# A nanobody against a halobacterial output domain

The binder covered a mixed surface of strands, loops and a little helix on a Halobacterial output domain-containing protein from Haloarchaeobius. That surface offered aliphatic side chains, a tyrosine ring and several polar groups, both side chain and backbone.

Target sequence: MAVGTSSGRHAHLSAREVETVPADVTALRHVDQLDDEAFDQFRGLVDGDTVNVQPAEEAPFEDGEVIVHTAYYRVTLR

Starting nanobody: EVQLVESGGGLVQAGGSLRLSCVASGITVSDSAMAWYRQPPGNERDWVATIVFGFILYADSVKGRFTVSRDNAKNTLYLQMNSLEPEDTATYYCWDHDRRIWGQGTLVTVSS

Here is the predicted structure of the unmutated complex.
Amino acid sequence: MAVGTSSGRHAHLSAREVETVPADVTALRHVDQLDDEAFDQFRGLVDGDTVNVQPAEEAPFEDGEVIVHTAYYRVTLR
Amino acid sequence: EVQLVESGGGLVQAGGSLRLSCVASGITVSDSAMAWYRQPPGNERDWVATIVFGFILYADSVKGRFTVSRDNAKNTLYLQMNSLEPEDTATYYCWDHDRRIWGQGTLVTVSS
Repeated sequence: MAVGTSSGRHAHLSAREVETVPADVTALRHVDQLDDEAFDQFRGLVDGDTVNVQPAEEAPFEDGEVIVHTAYYRVTLR
Repeated sequence: EVQLVESGGGLVQAGGSLRLSCVASGITVSDSAMAWYRQPPGNERDWVATIVFGFILYADSVKGRFTVSRDNAKNTLYLQMNSLEPEDTATYYCWDHDRRIWGQGTLVTVSS
């Protein structure tokens, strides 16, 4: 019996500060473009938390996306 | 030393237009992550627009009315402001994101 075949895929969000915008970036937003839900998640990511999103397709960030605030923050989905 | 000098502010009637300039020295504008912010009287600075690499981002409140551009020959960042409203009244600041340097600001007053 295939266990977990009916479960939606999770995404674990994390962020780290980067000194420059990487050349391979395909998505970039300013922090003020985030809606309330994305902003709440972003605040946790900046504090070093990992955020779990299910299903992964509902994550309000793209993998490798950079958020421009006082610094650049690169969001990773795993 | 990096310096950013804004100009072009003034008094304008609602519905009018202004173009702000930010002349940079000590950096190359075309290679820099730059932004416009504004500070309404008695309030905190609000983000207006950012230009970085191939991206230009606008705050929702100014989309369709304001346009950011650069003139590499003059090492200048511009903010074209159209359809101005009294709520656009503020001191406008140029910002170099990577060096964390502000300009001195230029005052825009929009009268009804």

Numbering runs sequentially along each chain and follows no antibody scheme. Structures and outcomes alike were computed, and none has experimental confirmation.

In the starting model, the binder's CDR2 lay against target V21, V25, T26 and L28 through H30, while CDR3 met target H69 through Y72. From the framework, Y37 hydrogen-bonded to target H30, and W47 rested on target H30, D32 and Q33. Each step made substitutions in the current lead, initially the starting nanobody, and was compared with it.

## Step 1: A to V at position 33, F to Y at 55, H to L at 97

Carrying these substitutions, the modelled complex appeared far less stable than the current lead. No reliable pose emerged. Binder H97 had hydrogen-bonded to target Y72 and the H69 backbone, which leucine's side chain cannot do, although the other changes may have contributed.

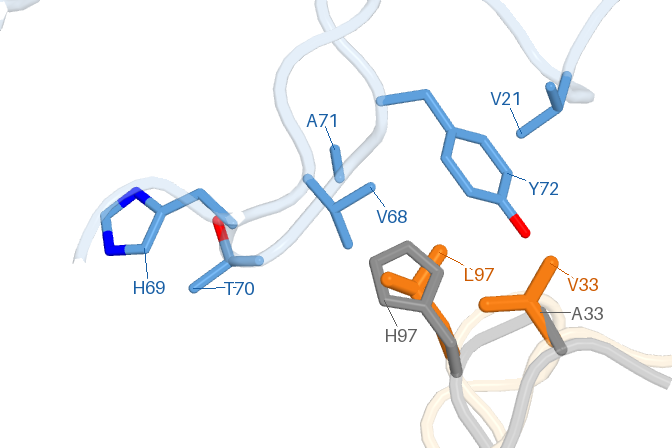
H to L at 97 and A to V at 33 near target V21 and V68 through Y72, with old side chains gray, new ones orange and target residues blue. Dashes in these pictures mark polar contacts in a single prediction; some don't hold up in repeat predictions, and the text doesn't count them.

## Step 2: F to L at position 53, L to F at 57, Y to F at 58

The predicted effect on binding was unfavorable, and the model could not place the variant with confidence. Binder L57 had lain along target L28, R29 and H30, where a rigid ring might fit poorly, but three simultaneous changes left the cause open.

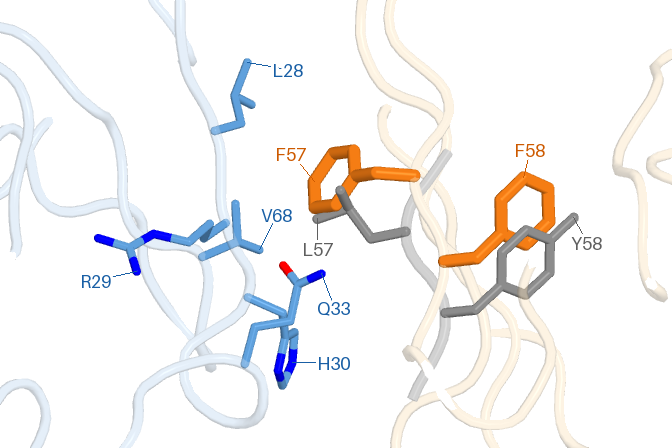
L to F at 57 and Y to F at 58 beside target L28, R29, H30 and Q33.

## Step 3: F to L at position 53

The predicted outcome was a gain of affinity, and this variant became the current lead. Leucine kept phenylalanine's contact with target V21, and binder V52 now reached V21 too, perhaps because its neighbor was smaller. The loss in step 2 therefore pointed to position 57, 58 or both.

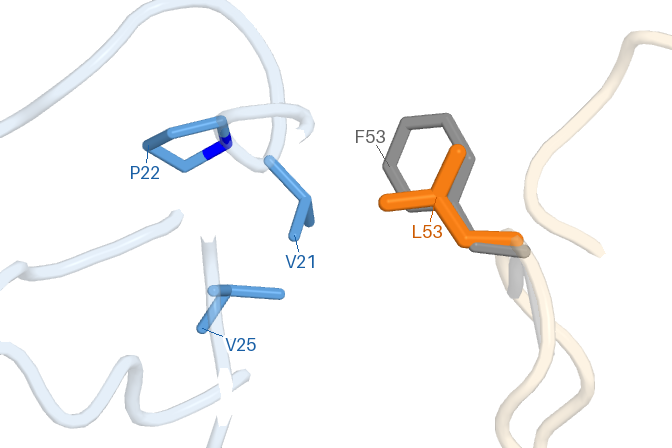
F to L at 53 with target V21, P22 and V25.

## Step 4: V to Y at position 52

The binder bearing this substitution was predicted to underperform the current lead by a wide margin. Valine in CDR2 had sat against target V21 and L28. With tyrosine there was no dependable pose, suggesting that the larger ring was not accommodated in this background.

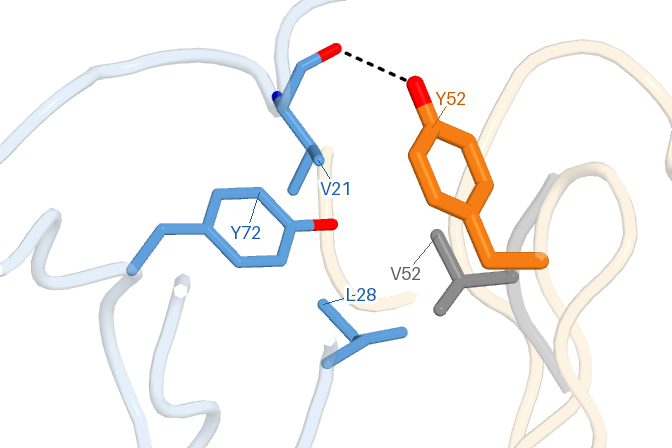
V to Y at 52 with target V21, L28 and Y72.

## Step 5: A to L at position 33, V to Y at 52, I to L at 56

With these substitutions, the modelled complex appeared more stable than the current lead, and all three were carried forward. In CDR1, alanine had only grazed target Y72, whereas leucine packed against both V68 and Y72. Binder Y52 now settled on target V21 and L28, while position 56 made no consistent contact before or after. Binder L53 let go of target V21, and L57 of target H30.

The tyrosine that had fared badly alone thus depended on its company. Extra hydrophobic packing from L33 was a plausible reason, though neither companion was tested separately.

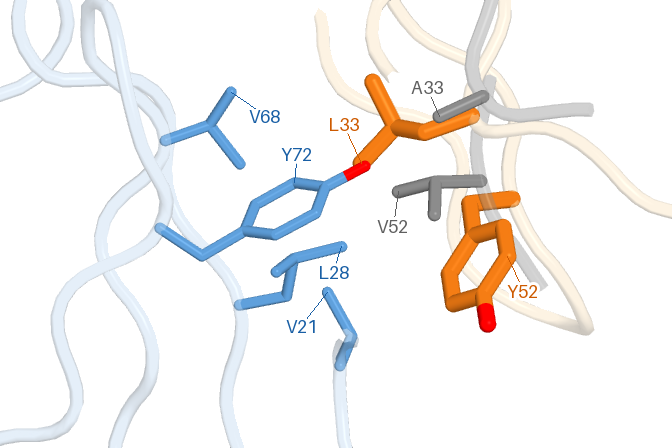
V to Y at 52 and A to L at 33 with target V21, L28, V68 and Y72.

## Step 6: Y to F at position 52, L to I at 57, Y to W at 58

The computed effect on binding was strongly unfavorable. Binder F52 kept target V21 but lost L28, and W58 merely brushed target Q33, to which the backbone of Y58 had been hydrogen-bonded. Binder L33 also lost target V68, and W47 lost target D32. Isoleucine at 57 added target H30, apparently too little to offset this widespread loosening.

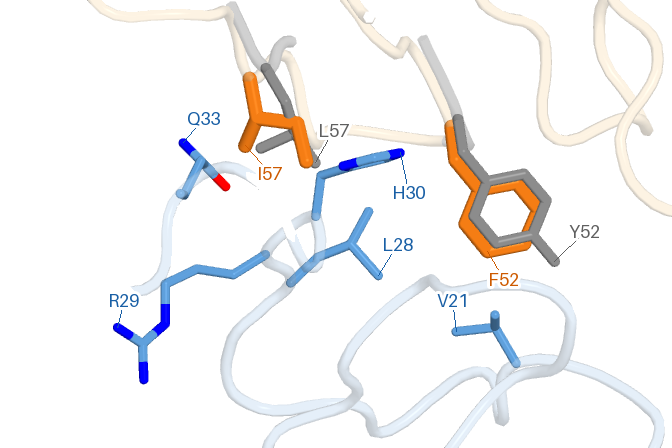
L to I at 57 and Y to F at 52 with target V21, L28, R29, H30 and Q33.

## Step 7: L to I at position 33, F to P at 55, L to F at 57

A large loss of affinity was predicted, with no trustworthy pose. Binder F55 had covered target V25 through L28. Proline offers much less surface and constrains the backbone, so it may have distorted CDR2, though the other two substitutions also altered contact residues.

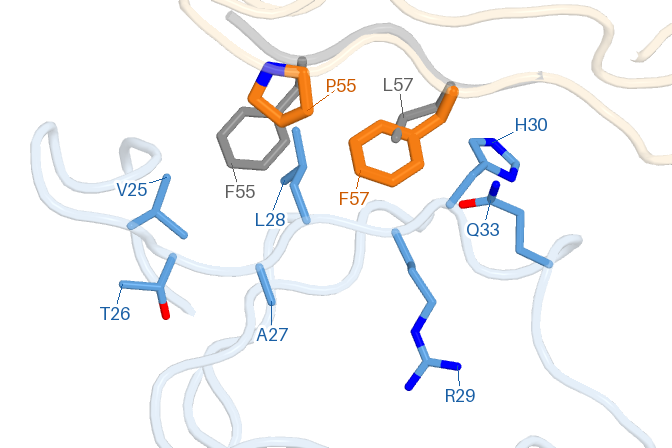
F to P at 55 and L to F at 57, laid onto the earlier design's pose, beside target V25 through H30.

## Step 8: D to T at position 31, G to Q at 54, F to H at 55

This binder was predicted to outperform the current lead and replaced it. Histidine at 55 gave up phenylalanine's contacts with target T26 and A27, kept V25 and L28, and hydrogen-bonded to the V25 backbone. A ring that can both pack and bond plausibly suited this loop, although its share of the gain was not isolated. Binder Q54 just reached target V25, and position 31 still had no regular contact.

In this new lead, binder Y52 also hydrogen-bonded to the target V21 backbone, and L53 rested on target A23.

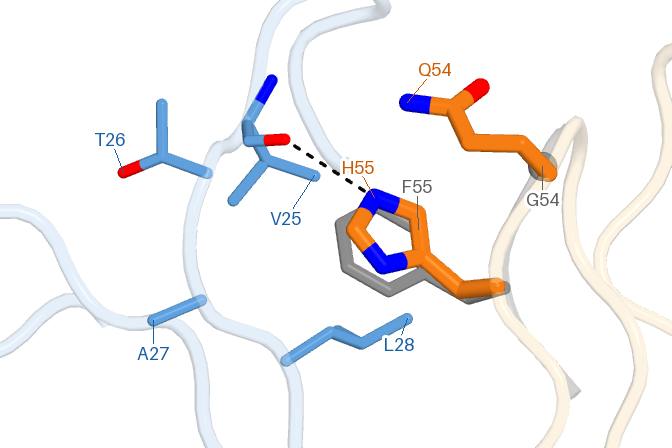
F to H at 55 and G to Q at 54 with target V25 through L28.

## Step 9: Y to K at position 52, L to V at 57, H to D at 97

Carrying these changes, the complex was computed to be far less stable than the current lead, and its pose was uncertain. Charged side chains replaced rings that had packed on target V21 and L28, and on A71 and Y72. Burying those charges would probably be costly, and valine also shortened the reach of position 57.

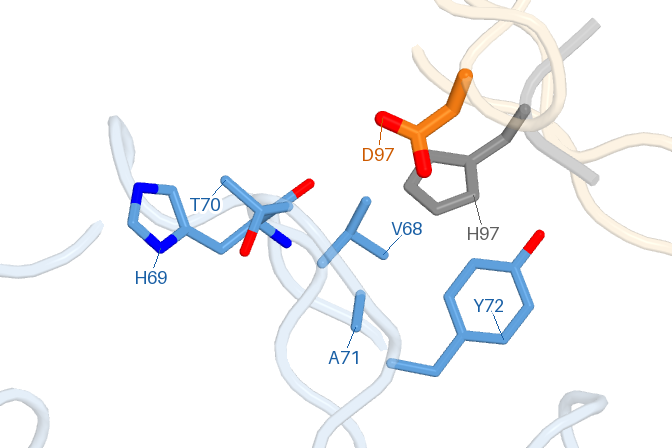
H to D at 97 with target V68 through Y72.

## Step 10: L to I at position 33, L to E at 53, H to Y at 55

The prediction for binding was strongly unfavorable. Binder E53 left target A23, Y55 packed on target A27 and L28 without the V25 hydrogen bond, and Y52 lost its bond to target V21. Binder I33 traded target V68 for V21, while H97 picked up V68. Losing both of those bonds to the target backbone may have outweighed the new packing.

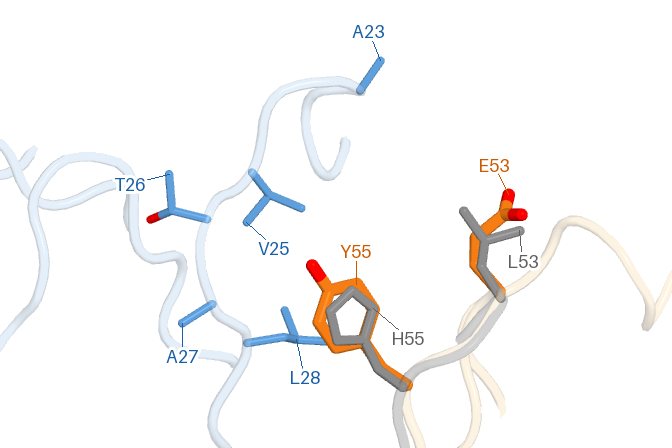
H to Y at 55 and L to E at 53 with target A23 and V25 through L28.

## Step 11: Y to L at position 52, L to I at 57, D to E at 98

The expected outcome was a steep loss of affinity, and no convincing pose was found. The substitutions at 57 and 98 were conservative, but leucine at 52 could not reproduce tyrosine's hydrogen bond to target V21. The longer glutamate might also have misplaced the carboxylate that bonded to target Y72.

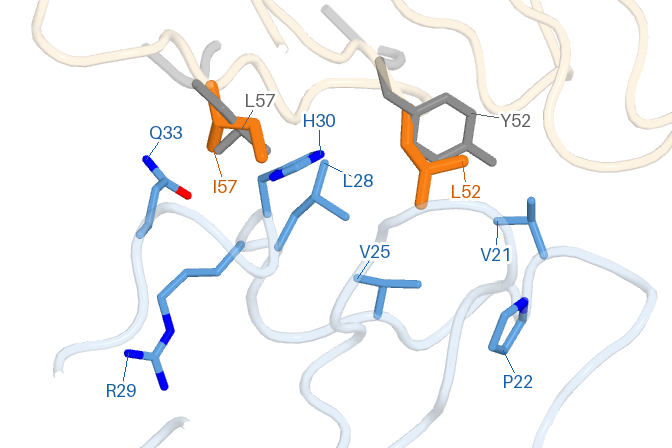
Y to L at 52 and L to I at 57 with target V21, V25 and L28 through H30.

## Step 12: L to Y at position 53, H to Y at 97, D to F at 98

The binder with these aromatics fell far below the current lead in the prediction. Its Y53 kept target A23, Y97 packed on target V68 and Y72, F98 on target V21 and Y72, and Y52 spread onto target P22, A23 and V25. However, the hydrogen bonds from binder positions 97, 98 and 100 to target H69, T70 and Y72 all vanished, and L33 lost target V68. Added packing seemed a poor replacement for that polar network.

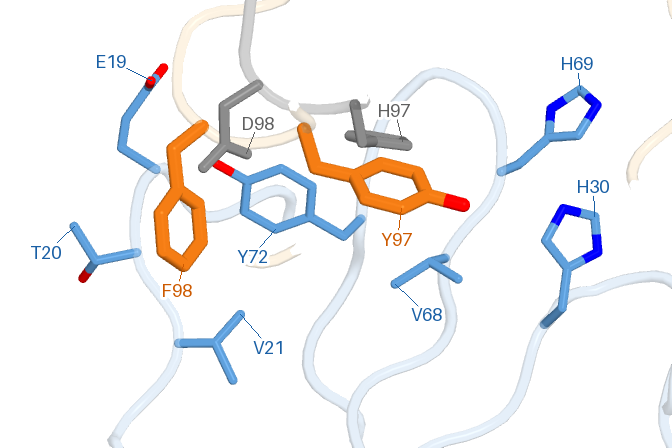
H to Y at 97 and D to F at 98 with target V21, V68, H69 and Y72.

## Step 13: Y to N at position 52, Y to T at 58, R to S at 100

With these substitutions, the modelled complex appeared much less stable than the current lead and had no well-defined pose. All three shortened contact residues. Asparagine probably could not span target V21 and L28, nor serine reach the target T70 backbone as arginine had.

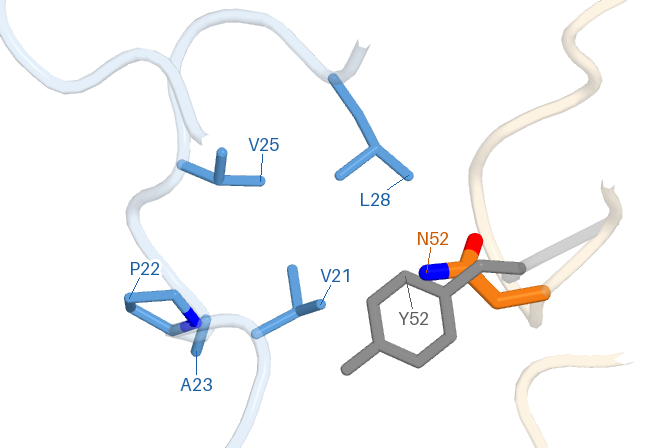
Y to N at 52 with target V21, P22, A23, V25 and L28.

## Step 14: T to Q at position 50, Y to I at 52, D to G at 98

The computed effect on binding was again strongly unfavorable, without a credible pose. Binder T50 had scarcely met target H30, so its role was unclear. The other substitutions removed side chains that had hydrogen-bonded to target V21 and Y72, and either removal could have mattered.

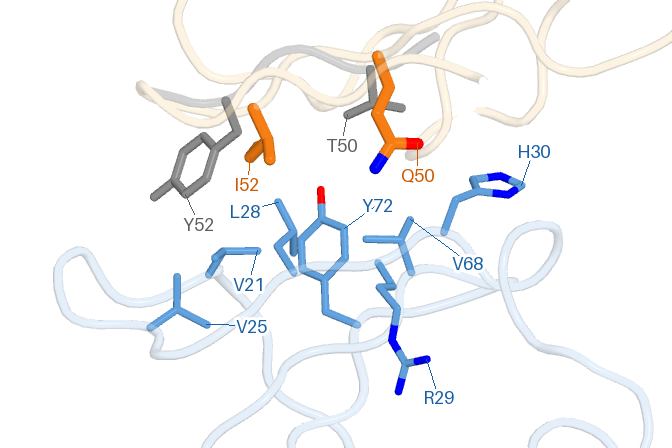
Y to I at 52 and T to Q at 50 with target V21, L28, H30 and V68.

## Step 15: H to Q at position 97

Essentially no change in affinity was predicted, and the current lead was retained. Glutamine preserved the hydrogen bond to the target H69 backbone and the packing on Y72. It exchanged target A71 for V68 and dropped the bond to Y72. This suggested that the imidazole was dispensable if another neutral polar side chain could serve the H69 backbone.

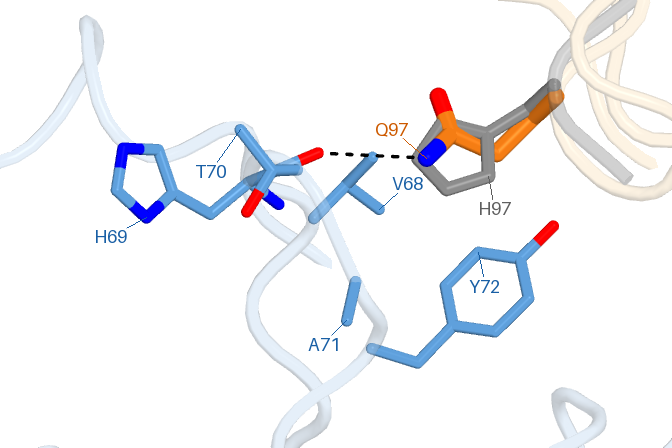
H to Q at 97 with target V68 through Y72.

## Step 16: L to I at position 33, L to I at 53, D to S at 98

This binder was predicted to underperform the current lead badly. Its I33 shifted from target V68 to V21, as in step 10, while I53 kept target A23. Binder S98 still hydrogen-bonded to target Y72 but no longer packed on it, and H97 gained target V68 while losing A71 and its Y72 bond. The rearrangement around Y72 was a possible cause, though the contacts did not fully explain so large a drop.

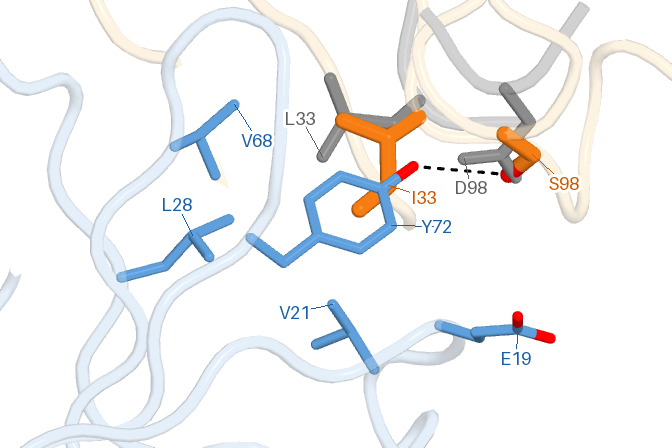
L to I at 33 and D to S at 98 with target V21, V68 and Y72.

## Step 17: M to L at position 34

Carrying this substitution, the modelled complex appeared about as stable as the current lead, which stayed in place. Neither side chain at this CDR1 position made a lasting target contact, consistent with a tolerated hydrophobic swap outside the interface.

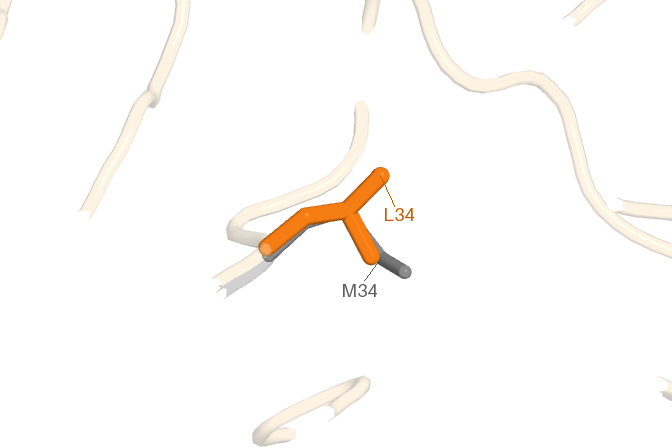
M to L at 34, with no target residue close enough to be drawn.

## Step 18: L to Q at position 33, H to M at 55, Y to T at 58

The predicted effect on binding was strongly unfavorable, and the binder could not be placed reliably. Glutamine put an amide where leucine had packed on target V68 and Y72, and methionine lacked histidine's means of bonding to the target V25 backbone. Both were plausible liabilities, inseparable from the change at 58.

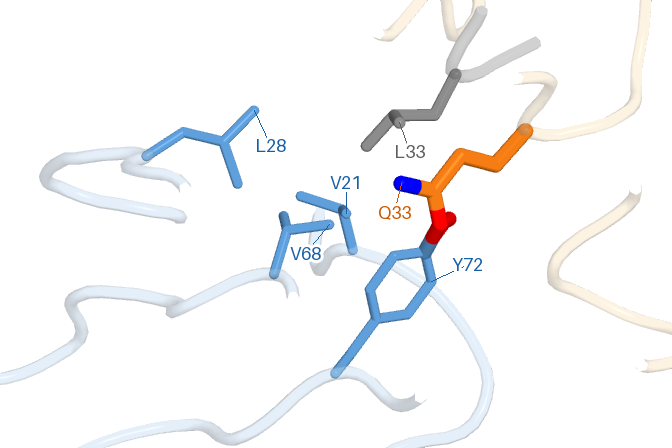
L to Q at 33 with target V21, L28, V68 and Y72.

## Step 19: L to Y at position 33, Y to H at 52, D to A at 98

A large loss of affinity was predicted, once more without a secure pose. Tyrosine at 33 may have crowded target V68 and Y72, and histidine at 52 may have fallen short of the target V21 backbone. Alanine at 98 removed a side-chain partner for target Y72.

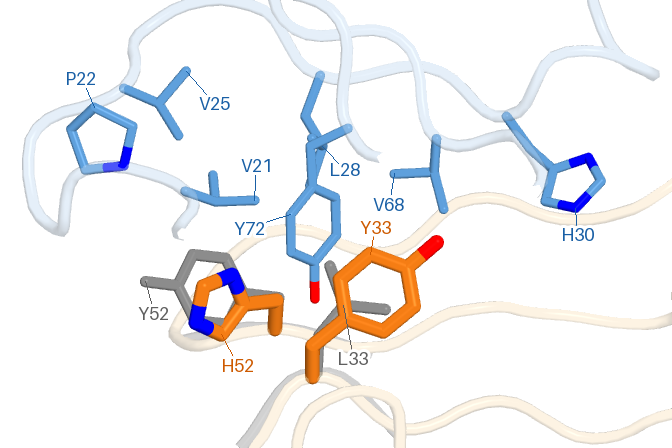
Y to H at 52 and L to Y at 33, laid onto the earlier design's pose, with target V21, L28, V68 and Y72.

## The resulting design

The best design was the lead from step 8, carrying T31, L33, Y52, L53, Q54, H55 and L56. It was predicted to bind far better than the starting nanobody, with a confidently modelled interface.

Final nanobody: EVQLVESGGGLVQAGGSLRLSCVASGITVSTSLMAWYRQPPGNERDWVATIYLQHLLYADSVKGRFTVSRDNAKNTLYLQMNSLEPEDTATYYCWDHDRRIWGQGTLVTVSS

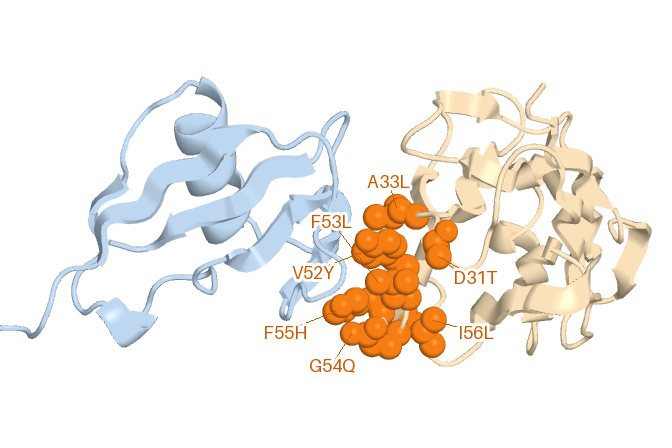
The whole final complex, with the target pale blue, the binder pale orange and side chains that differ from the start as orange spheres.

## What this target wants from a binder

The predictions favored hydrophobic packing combined with hydrogen bonds to the target's loop backbone. At binder position 33 that meant leucine against target V68 and Y72. At 52 it meant tyrosine, covering target V21 and L28 and bonding to the V21 backbone, though tyrosine was favorable only when it arrived with L33 and L56. Leucine was preferred to phenylalanine at 53, the only gain isolated by a single substitution. Histidine at 55 packed on target V25 and L28 while bonding to the V25 backbone.

In CDR3 the models favored polar side chains: histidine or glutamine at 97 for the target H69 backbone, aspartate at 98 for target Y72, and arginine at 100 for the target T70 backbone. Binder L57 and Y58, with the untested framework residues Y37 and W47, completed the interface along target L28 through H30, D32 and Q33.

The predictions argued against aromatics in place of the CDR3 hydrogen bonds, charges at the packing positions 52, 53 and 97, and beta-branched residues at 33. They also disfavored every variant that replaced Y52, L57, Y58 or D98. Because those substitutions all came in groups, these warnings apply more firmly to the combinations than to any one residue.